# The DUF982 site: a tryptophan-bearing helix ringed by charge

## The chemical problem

This page follows an antibody Fv against a DUF982 domain-containing protein from the Rhizobium/Agrobacterium group. Every structure and every binding outcome here was computed; interface scores, not laboratory measurements, stood behind each verdict. HC is the antibody's heavy chain and LC its light chain, and numbering runs sequentially along each chain as shown.

Target sequence: MTDEKPWKRPLTIAIGSVKYVVKSARDAAWLLADKWPVLTGDAFVRALKACAAVMEGKRGGGHARQALIAAARDANLQIEG

Starting design: VH: QVQLVQSGAEVKKPGSSVKVSCKASGGTSNLRSASWVRQAPGQGLEWMGWIIPVLGKTNYAQKFQGRVIITADESSNTAYMELNSLKSEDTAVYYCAKDSIRRDEETGDIQNQGLAIWGQGTMVTVSS VL: DIVLTQTPLSLPVSLGDQASISCRSSQSLLDSYGNNFLHWYLQKPGQSPKLLIYKGSNRDSGVPDRFSGSGSGTDFTLKISRVEAEDLGVYFCSQYDFFGPVTFGAGTKLELK

Modelled complex:
Amino acid sequence: MTDEKPWKRPLTIAIGSVKYVVKSARDAAWLLADKWPVLTGDAFVRALKACAAVMEGKRGGGHARQALIAAARDANLQIEG
Amino acid sequence: QVQLVQSGAEVKKPGSSVKVSCKASGGTSNLRSASWVRQAPGQGLEWMGWIIPVLGKTNYAQKFQGRVIITADESSNTAYMELNSLKSEDTAVYYCAKDSIRRDEETGDIQNQGLAIWGQGTMVTVSS
Amino acid sequence: DIVLTQTPLSLPVSLGDQASISCRSSQSLLDSYGNNFLHWYLQKPGQSPKLLIYKGSNRDSGVPDRFSGSGSGTDFTLKISRVEAEDLGVYFCSQYDFFGPVTFGAGTKLELK
Repeated sequence: MTDEKPWKRPLTIAIGSVKYVVKSARDAAWLLADKWPVLTGDAFVRALKACAAVMEGKRGGGHARQALIAAARDANLQIEG
Repeated sequence: QVQLVQSGAEVKKPGSSVKVSCKASGGTSNLRSASWVRQAPGQGLEWMGWIIPVLGKTNYAQKFQGRVIITADESSNTAYMELNSLKSEDTAVYYCAKDSIRRDEETGDIQNQGLAIWGQGTMVTVSS
Repeated sequence: DIVLTQTPLSLPVSLGDQASISCRSSQSLLDSYGNNFLHWYLQKPGQSPKLLIYKGSNRDSGVPDRFSGSGSGTDFTLKISRVEAEDLGVYFCSQYDFFGPVTFGAGTKLELK
């Protein structure tokens, strides 16, 4: 497993009244797996797959970041970053 | 807040199979990942595998590859572990467990807690 | 594969003693963010394992501050500053990060002399 570099621009995602700071594909995978409000749908599944691909060294960290942004938008979550 | 409740104890004969269930309830009750861990009497903890149902992805410990099948039913929030070709050495307590995260209140950072939530365990006895 | 080696396997103590348990990993558990994916559990007789320390040094909710975790990379230590009767049981270290396999140490039995 290739060690992933931190994202230059972290994302802040609001889920309910709580804001999470996401700094890597690893952070994103954990957030999607434990706290995400949507359990199905193409954007959610693609985001989790993107995180796995980055953590396996198959894609760059930006791939997971973009997929997470798309999943957050699909779930109508507020994002910053 | 999330609870994992497992099926009851079982007594099995050598050569048979067992299927243990693990249902998540409470909190964010949807079971997005699950691990299975067993413990023979007087022995340590032995990871068997995990599942991520939405990806159809499983990972099995080498020792159990070919004998263990981990599945999930997303509609019932239940994971299953099936162990085939049972031997007396498979006598153990079987646990399901799931990961969890915490949020750092000052920074908002995500803090993973590993396998933070465990079921009560299911005793499986294999005897003739 | 990652191997976790705990020492000692049995740790006899008197109540009030300081106790120290070591966990050594065959590979570094430290990532580029400074996270150590090493966790500590206590299993009391007849009970499921219970999380004590996550990511090397962070106490789980409700865990008394007499428990502390330290170390980084390959060498980790769990300390109990003053052993109480409720602390008796078997301590396991474990490595786990999402998408990866899970490994447990063999366990350290904390027991009365």

The site mixed greasy surface with charge. One target helix presented Trp30, Leu31 and Ala33 among Arg26, Asp34 and Lys35. Another patch offered Phe44, Leu48, Ala52 and Met55 beside Glu56. A strand, Val18 to Val22, exposed backbone that could hydrogen bond with a binder, and the N-terminal loop added Asp3 and Glu4. A binder therefore had to bury the hydrophobic surface while answering each charge with its opposite. In the starting design, CDR-H3 covered Trp30 and the strand, CDR-H2 reached Phe44, Leu48 and Glu56, and the light chain sat over Arg26 and the N-terminal loop.

## CDR-H1, CDR-H2 and the target strand

The first mutant combined HC arginine 32 to serine with HC glycine 108 to alanine. Arg32, in CDR-H1, packed on target Ala33, Trp36 and Leu39, and its side chain hydrogen bonded to the backbone of Leu32 and Trp36. Gly108, in CDR-H3, paired backbone to backbone with target Val21. When introduced into this binder, the two replacements were predicted to have no clear effect on binding, and the starting design remained the best so far. Ser32 touched only Ala33, while Ala108 kept the Val21 pairing. The lost Arg32 contacts were apparently not essential.

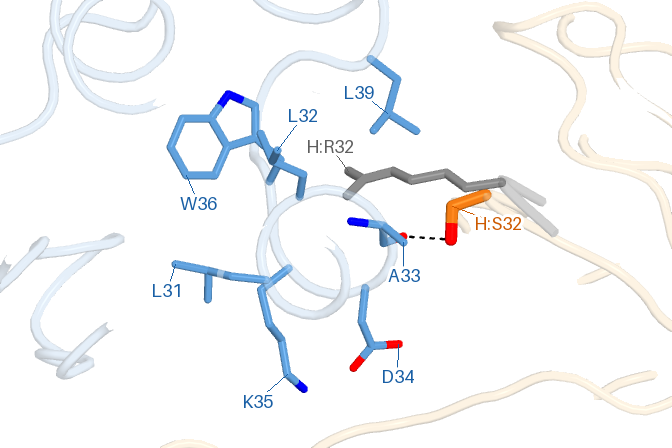
HC arginine 32 to serine, old side chain in gray, new one in orange, and target residues including Ala33, Trp36 and Leu39 in blue. The close-ups each come from a single predicted structure, whose polar contacts are dashed; a bond that most other predictions lack is treated as absent in the text.

The next mutant paired HC asparagine 30 to leucine with HC arginine 103 to methionine. Asn30 packed on target Leu39; Arg103, in CDR-H3, packed on Val18 and Tyr20 and hydrogen bonded to the backbone of Lys19. With both applied, predicted binding was presumably maintained, so neither was carried forward. Leu30 still met Leu39, and Met103 kept Val18 and Tyr20 without the hydrogen bond. The surviving hydrophobic contacts probably sufficed.

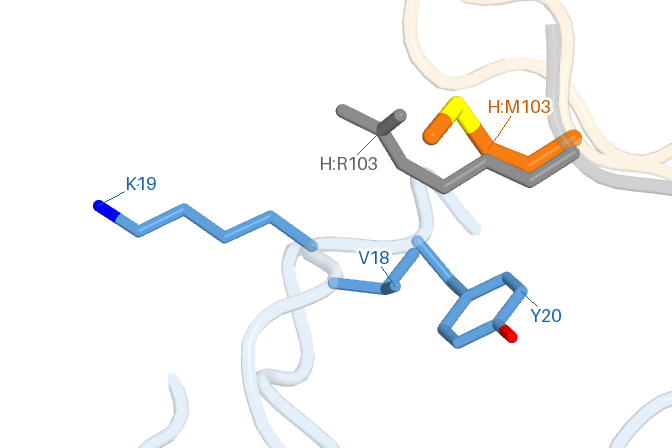
HC arginine 103 to methionine beside target Val18, Lys19 and Tyr20.

HC isoleucine 110 to valine came next. Ile110, in CDR-H3, packed on target Tyr20, Asp27 and Leu31. By prediction, the mutant should have bound about as well as the best design so far, which stayed in place. Val110 held the same three residues and gained a backbone pairing with Val21. Losing one carbon seems to have cost little here.

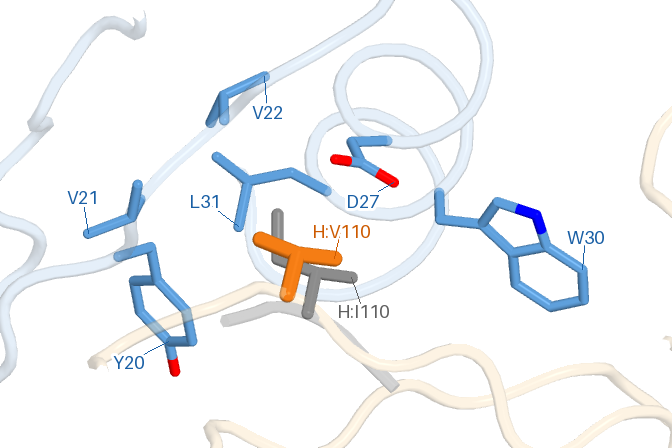
HC isoleucine 110 to valine near target Tyr20, Val21, Asp27 and Leu31.

Another mutant joined HC lysine 57 to arginine with LC phenylalanine 37 to leucine. Lys57, in CDR-H2, formed a salt bridge with target Glu56; Phe37, in CDR-L1, packed on Arg26. What the pair did, according to the prediction, was boost binding, and both replacements were carried forward. Arg57 kept the salt bridge, Leu37 had no steady target contact, and LC Phe99 newly reached Met1. The contacts did not show which replacement mattered.

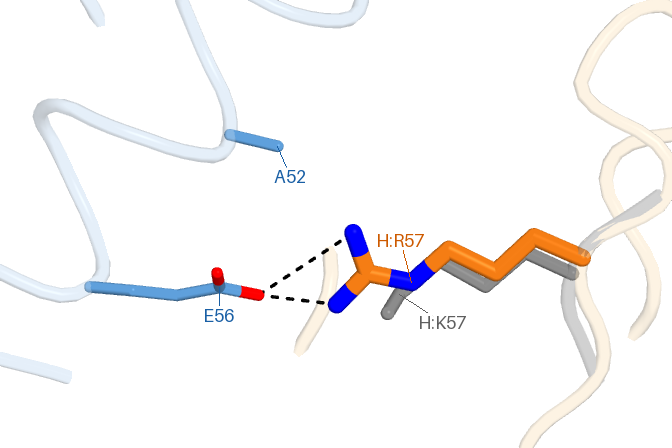
HC lysine 57 to arginine facing target Glu56, with Ala52 nearby.

## Trp30, Asp34 and the helix face

LC phenylalanine 98 to leucine was tried on the updated design. Phe98, in CDR-L3, packed on target Ala29, Trp30 and Ala33. According to the prediction, the mutant bound the target no differently from the best design so far, which was retained. Leu98 covered the same three residues, so a hydrophobic side chain, aromatic or not, appeared to be enough here.

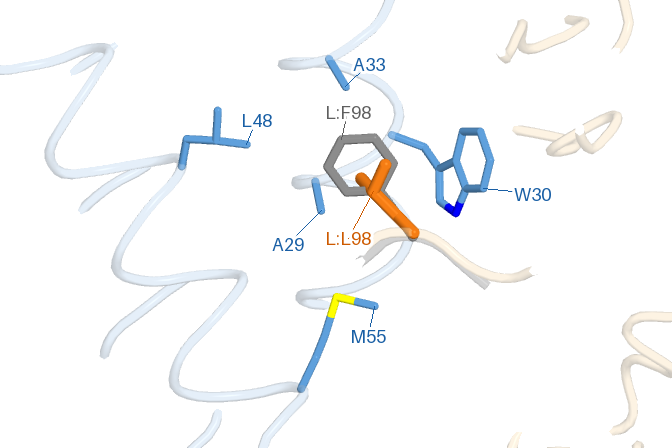
LC phenylalanine 98 to leucine over target Ala29, Trp30 and Ala33.

HC serine 100 to isoleucine and HC isoleucine 101 to glutamate were then made together in CDR-H3. Ser100 was only marginally in contact with target Trp30 and Asp34. Ile101 packed on Trp30, Leu31, Asp34 and Lys35, and its backbone hydrogen bonded to Asp34. When introduced into this binder, the pair was predicted to impair binding severely, and it was dropped. Glu101 gained a salt bridge with Lys35 but lost Leu31 and the backbone bond, and its negative charge lay close to Asp34. That repulsion may have contributed, though Ile100 was never separated from it.

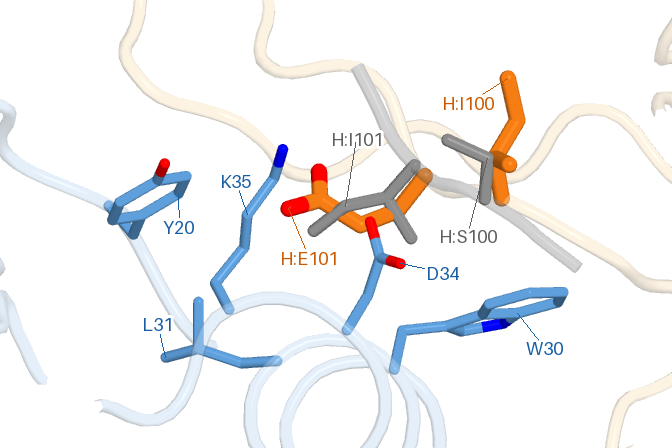
HC serine 100 to isoleucine and isoleucine 101 to glutamate around target Trp30, Leu31, Asp34 and Lys35.

HC isoleucine 110 to glycine returned to a familiar position. In the best design so far, Ile110 packed on target Tyr20, Val22, Asp27 and Leu31. With this replacement applied, predicted binding was presumably much reduced, and the isoleucine stayed. Gly110 had no steady target contact, and LC Ser32 lost its backbone hydrogen bond to Asp3. The missing hydrophobic side chain was the likeliest cause.

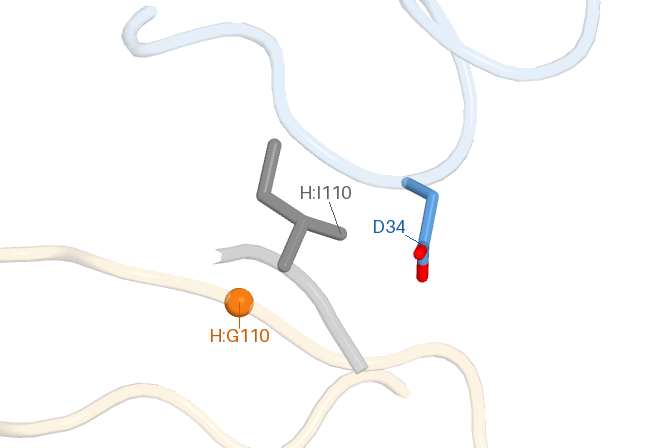
HC isoleucine 110 to glycine, with the old binder laid onto the new pose and target Asp34 drawn.

## Asp3, Arg26 and Lys23: the charged rim

LC leucine 30 to tyrosine changed a CDR-L1 residue at the edge of the interface, grazing target Asp3 at most. The mutant should, by prediction, have bound about as well as the best design so far, which was left unchanged. Tyr30 made no steady target contact, which fits the absence of a clear effect.

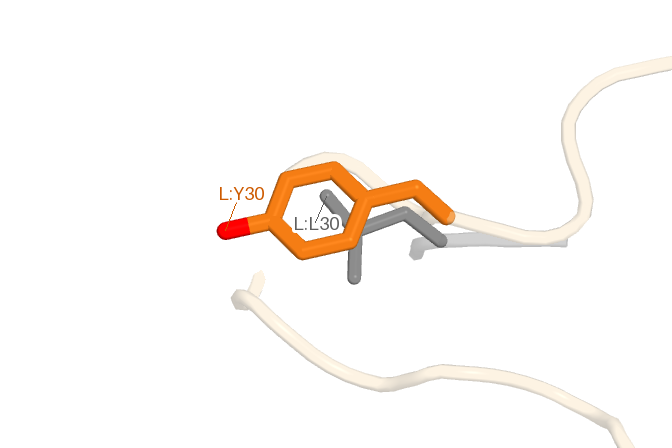
LC leucine 30 to tyrosine, with no target residue close enough to be drawn.

LC aspartate 31 to tyrosine altered the neighboring residue. Asp31 lay near target Asp3 and Arg26 but made only slight contact with either. What the replacement did, in the prediction, was boost binding, and Tyr31 was carried forward. It packed on both Asp3 and Arg26; LC Asp97 gained Met1, while LC Phe99 lost Ala29. Removing a negative charge near Asp3 and adding a larger contact surface probably helped.

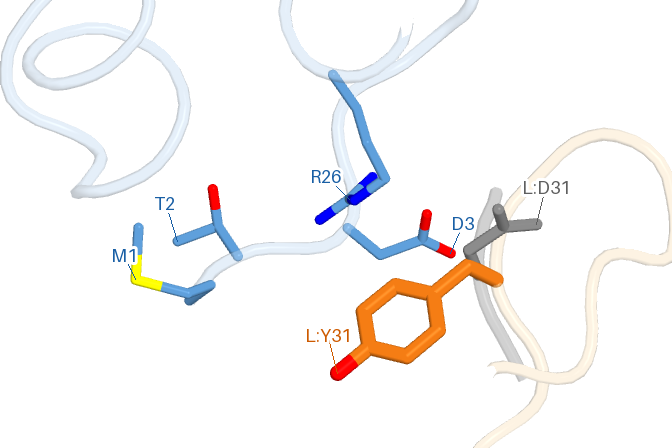
LC aspartate 31 to tyrosine between target Asp3 and Arg26, with Met1 and Thr2 nearby.

HC aspartate 109 to isoleucine tested a charged residue in CDR-H3, where Asp109 formed a salt bridge with target Lys23. According to the prediction, the mutant bound the target worse than the best design so far, and the aspartate was kept. Ile109 packed on Val21 and Lys23 but could not answer the lysine's positive charge, a plausible reason for the loss.

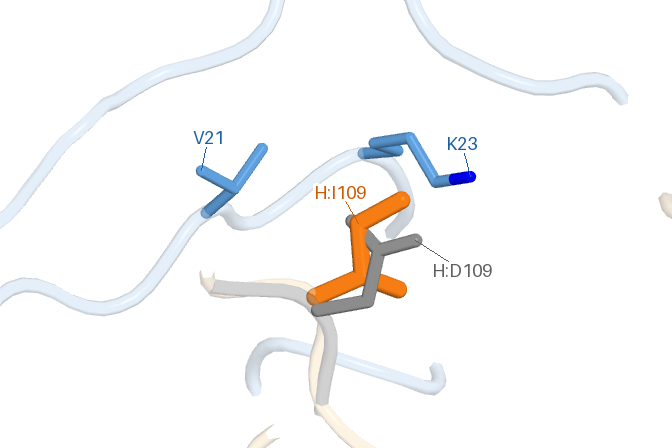
HC aspartate 109 to isoleucine beside target Val21 and Lys23.

## Phe44, Leu48 and the strand edge

HC valine 54 to isoleucine and HC leucine 55 to phenylalanine together enlarged CDR-H2. Val54 packed on target Phe44, and Leu55 on Leu48 and Lys49. When introduced into this binder, the pair was predicted to impair binding, and it was not kept. Ile54 added Leu39, but Phe55 lost Lys49, HC Asn30 lost Leu39, and HC Arg32 lost some of its contacts with Leu32 and Trp36. The added bulk may have disturbed these neighbors; the two replacements could not be judged apart.

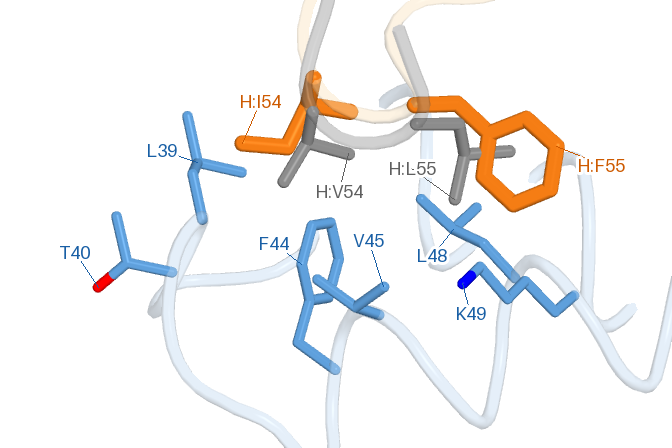
HC valine 54 to isoleucine and leucine 55 to phenylalanine near target Leu39, Phe44, Leu48 and Lys49.

HC isoleucine 110 to valine was next combined with LC aspartate 97 to phenylalanine. Ile110 held target Tyr20, Val22, Asp27 and Leu31; Asp97, in CDR-L3, packed on Met1 and Arg26 and formed a salt bridge with Arg26. With both applied, predicted binding was presumably reduced, and the best design so far stood. Val110 kept Tyr20 and Asp27 and paired with the Val21 backbone. Phe97 still packed on Met1 and Arg26 but without the salt bridge, whose loss was a likely contributor.

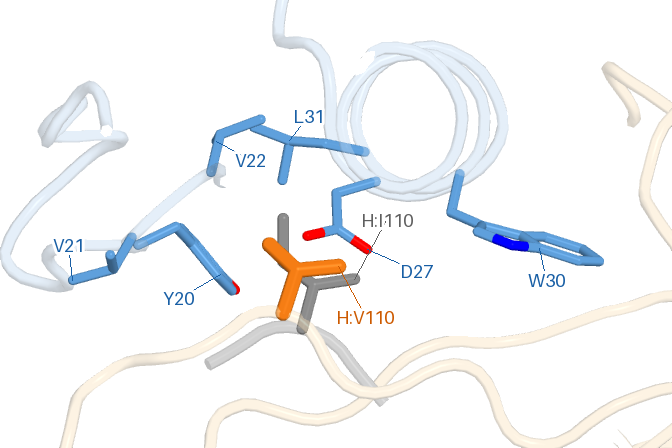
HC isoleucine 110 to valine among target Tyr20, Val21, Val22, Asp27 and Leu31.

HC leucine 55 to serine and HC glycine 108 to aspartate formed another pair. Leu55 packed on target Leu48 and Lys49, while Gly108 shared its backbone pairing with Val21. The mutant should, by prediction, have bound far less tightly than the best design so far, and it was rejected. Ser55 lost all steady target contact. Asp108 kept the pairing and packed on Lys19, but HC Arg103 no longer hydrogen bonded to the Lys19 backbone. Losing leucine's hydrophobic contact may have hurt, yet the shares of blame remained unknown.

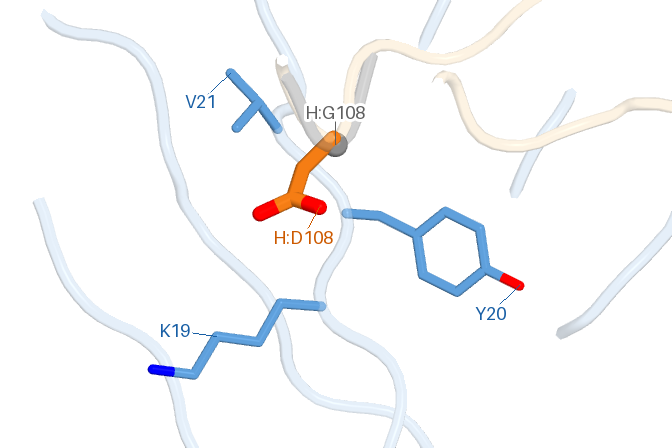
HC glycine 108 to aspartate along target Lys19, Tyr20 and Val21.

HC serine 100 to arginine was made with HC isoleucine 110 to alanine. Ser100 hydrogen bonded to target Asp34, and Ile110 packed on Tyr20, Val22, Asp27 and Leu31. What the pair did, in the prediction, was leave binding roughly as it was, so neither was adopted. Arg100 made only slight contact with Asp34. Ala110 kept Tyr20 and gained a backbone pairing with Val21, which may have offset some lost packing.

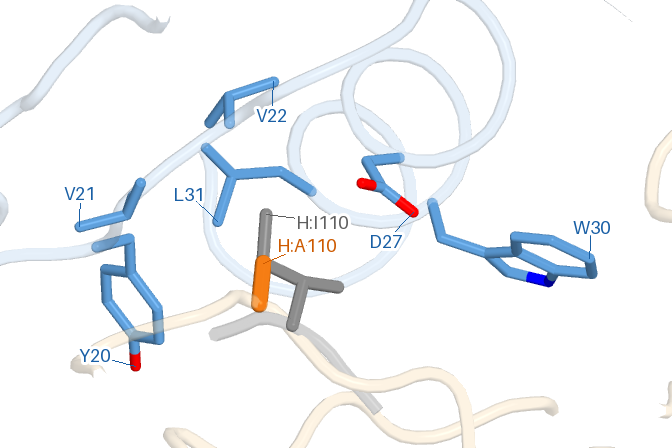
HC isoleucine 110 to alanine near target Tyr20, Val21, Val22, Asp27 and Leu31.

## The light-chain side and Trp30

LC tyrosine 33 to phenylalanine removed a hydroxyl group in CDR-L1. Tyr33 packed on target Pro6 and Lys23. According to the prediction, the mutant bound the target no differently from the best design so far, and the tyrosine stayed. Phe33 packed on the same two residues, so the hydroxyl seemed dispensable.

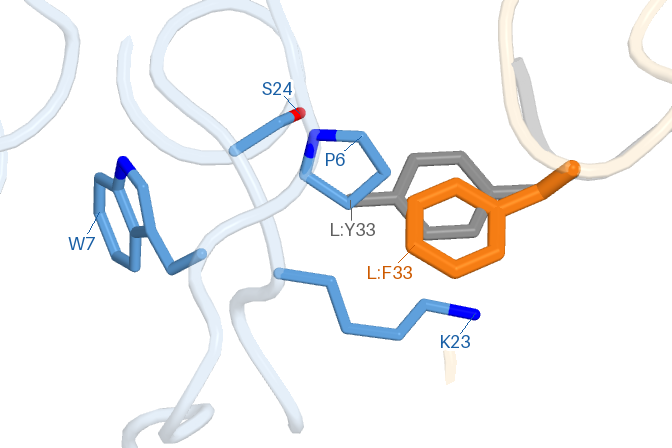
LC tyrosine 33 to phenylalanine against target Pro6 and Lys23, with Trp7 and Ser24 nearby.

LC aspartate 97 to tyrosine revisited the partner of target Arg26, on which Asp97 packed, along with Met1, and with which it formed a salt bridge. When introduced into this binder, the replacement was predicted to impair binding badly, and Asp97 was retained. Tyr97 packed on Met1, Arg26 and Met55 and hydrogen bonded to the backbone of Thr2, but the salt bridge was gone. Extra contact apparently did not make up for the missing negative charge.

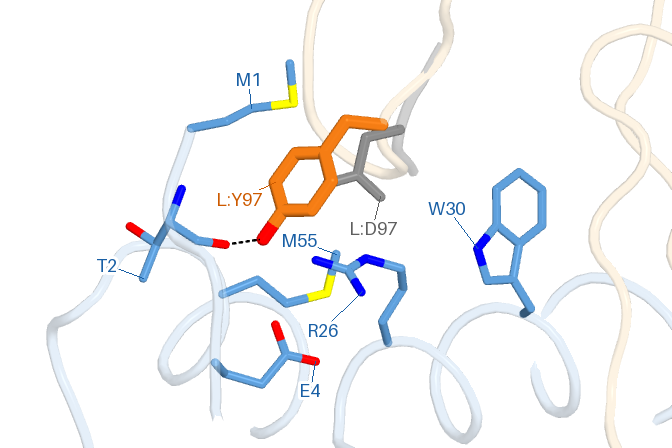
LC aspartate 97 to tyrosine around target Met1, Thr2, Arg26 and Met55.

HC serine 29 to asparagine was combined with HC threonine 107 to valine. Ser29, in CDR-H1, had no steady target contact, and Thr107, in CDR-H3, met Val21 only marginally. With both applied, predicted binding was presumably reduced, and neither went forward. Asn29 gained a hydrogen bond to the backbone of Asp34, and Val107 stayed marginal. The contacts did not explain the loss.

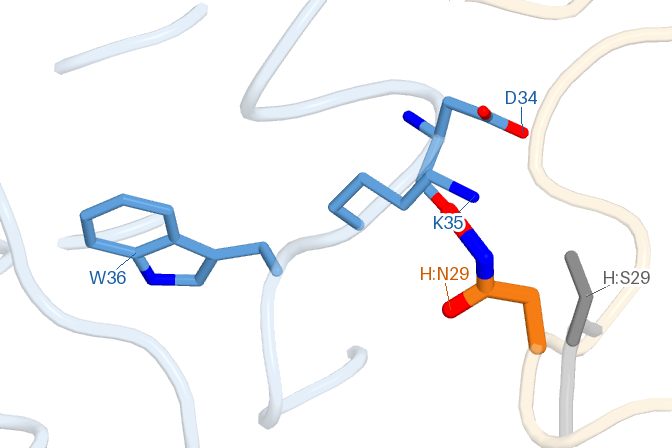
HC serine 29 to asparagine near target Asp34, Lys35 and Trp36.

HC aspartate 99 to phenylalanine and LC tyrosine 33 to threonine were introduced together. Asp99, in CDR-H3, packed on target Trp30; Tyr33 packed on Pro6 and Lys23. The mutant should, by prediction, have bound the target far more tightly than the best design so far, and it took that place. Phe99 packed on Trp30 and Ala33, HC Ile110 also reached Trp30, and Thr33 made only slight contact with Pro6 and Ser24. An aromatic ring in place of a charge suited the hydrophobic surface around Trp30, a likely contribution, but Thr33 was not tested alone.

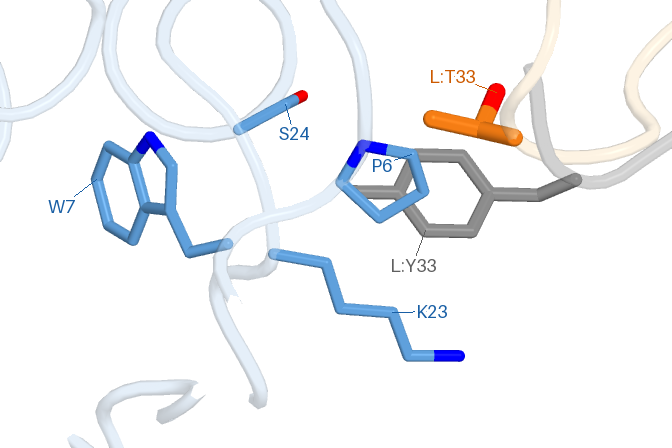
LC tyrosine 33 to threonine near target Pro6, Lys23 and Ser24.

## The resulting design

That last mutant was the overall best, predicted to bind far better than the starting design. It carried HC Arg57 and Phe99 and LC Tyr31, Thr33 and Leu37.

Final design: VH: QVQLVQSGAEVKKPGSSVKVSCKASGGTSNLRSASWVRQAPGQGLEWMGWIIPVLGRTNYAQKFQGRVIITADESSNTAYMELNSLKSEDTAVYYCAKFSIRRDEETGDIQNQGLAIWGQGTMVTVSS VL: DIVLTQTPLSLPVSLGDQASISCRSSQSLLYSTGNNLLHWYLQKPGQSPKLLIYKGSNRDSGVPDRFSGSGSGTDFTLKISRVEAEDLGVYFCSQYDFFGPVTFGAGTKLELK

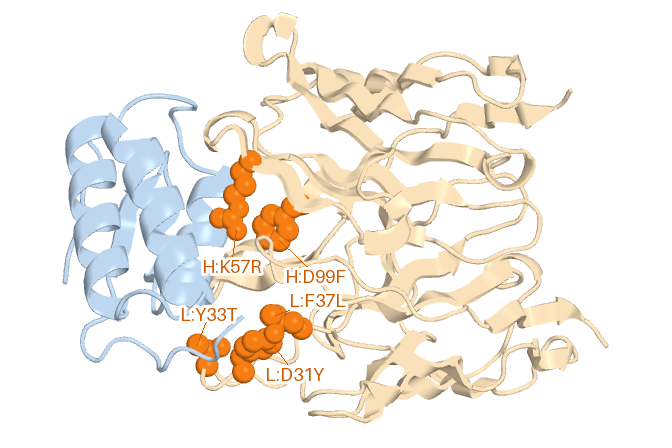
The whole final complex, target in pale blue and binder in pale orange, with side chains that differ from the start shown as orange spheres.

## What this target wants from a binder

The predictions favored a hydrophobic core with matched charges around it. Over the target helix, HC position 110 needed a hydrophobic side chain: valine alone was tolerated, alanine passed in a pair, and glycine failed badly. LC position 98 accepted phenylalanine or leucine. Phenylalanine at HC 99 looked well suited to Trp30 and Ala33, though its evidence came from a pair. Glutamate at HC 101, near Asp34, was best avoided, with the same reservation.

At the rim, the clearest needs were for aspartate at HC 109, facing Lys23, and at LC 97, facing Arg26; uncharged replacements there did worse even when they kept or gained packing. A basic residue at HC 57 suited Glu56. Tyrosine at LC 31 was favored over aspartate beside Asp3 and Arg26.

In CDR-H2, Leu55 was the safest choice over Leu48, since phenylalanine and serine each appeared in losing pairs. HC Arg32 and Arg103 tolerated replacement in pairs, so their hydrogen bonds looked useful but not indispensable.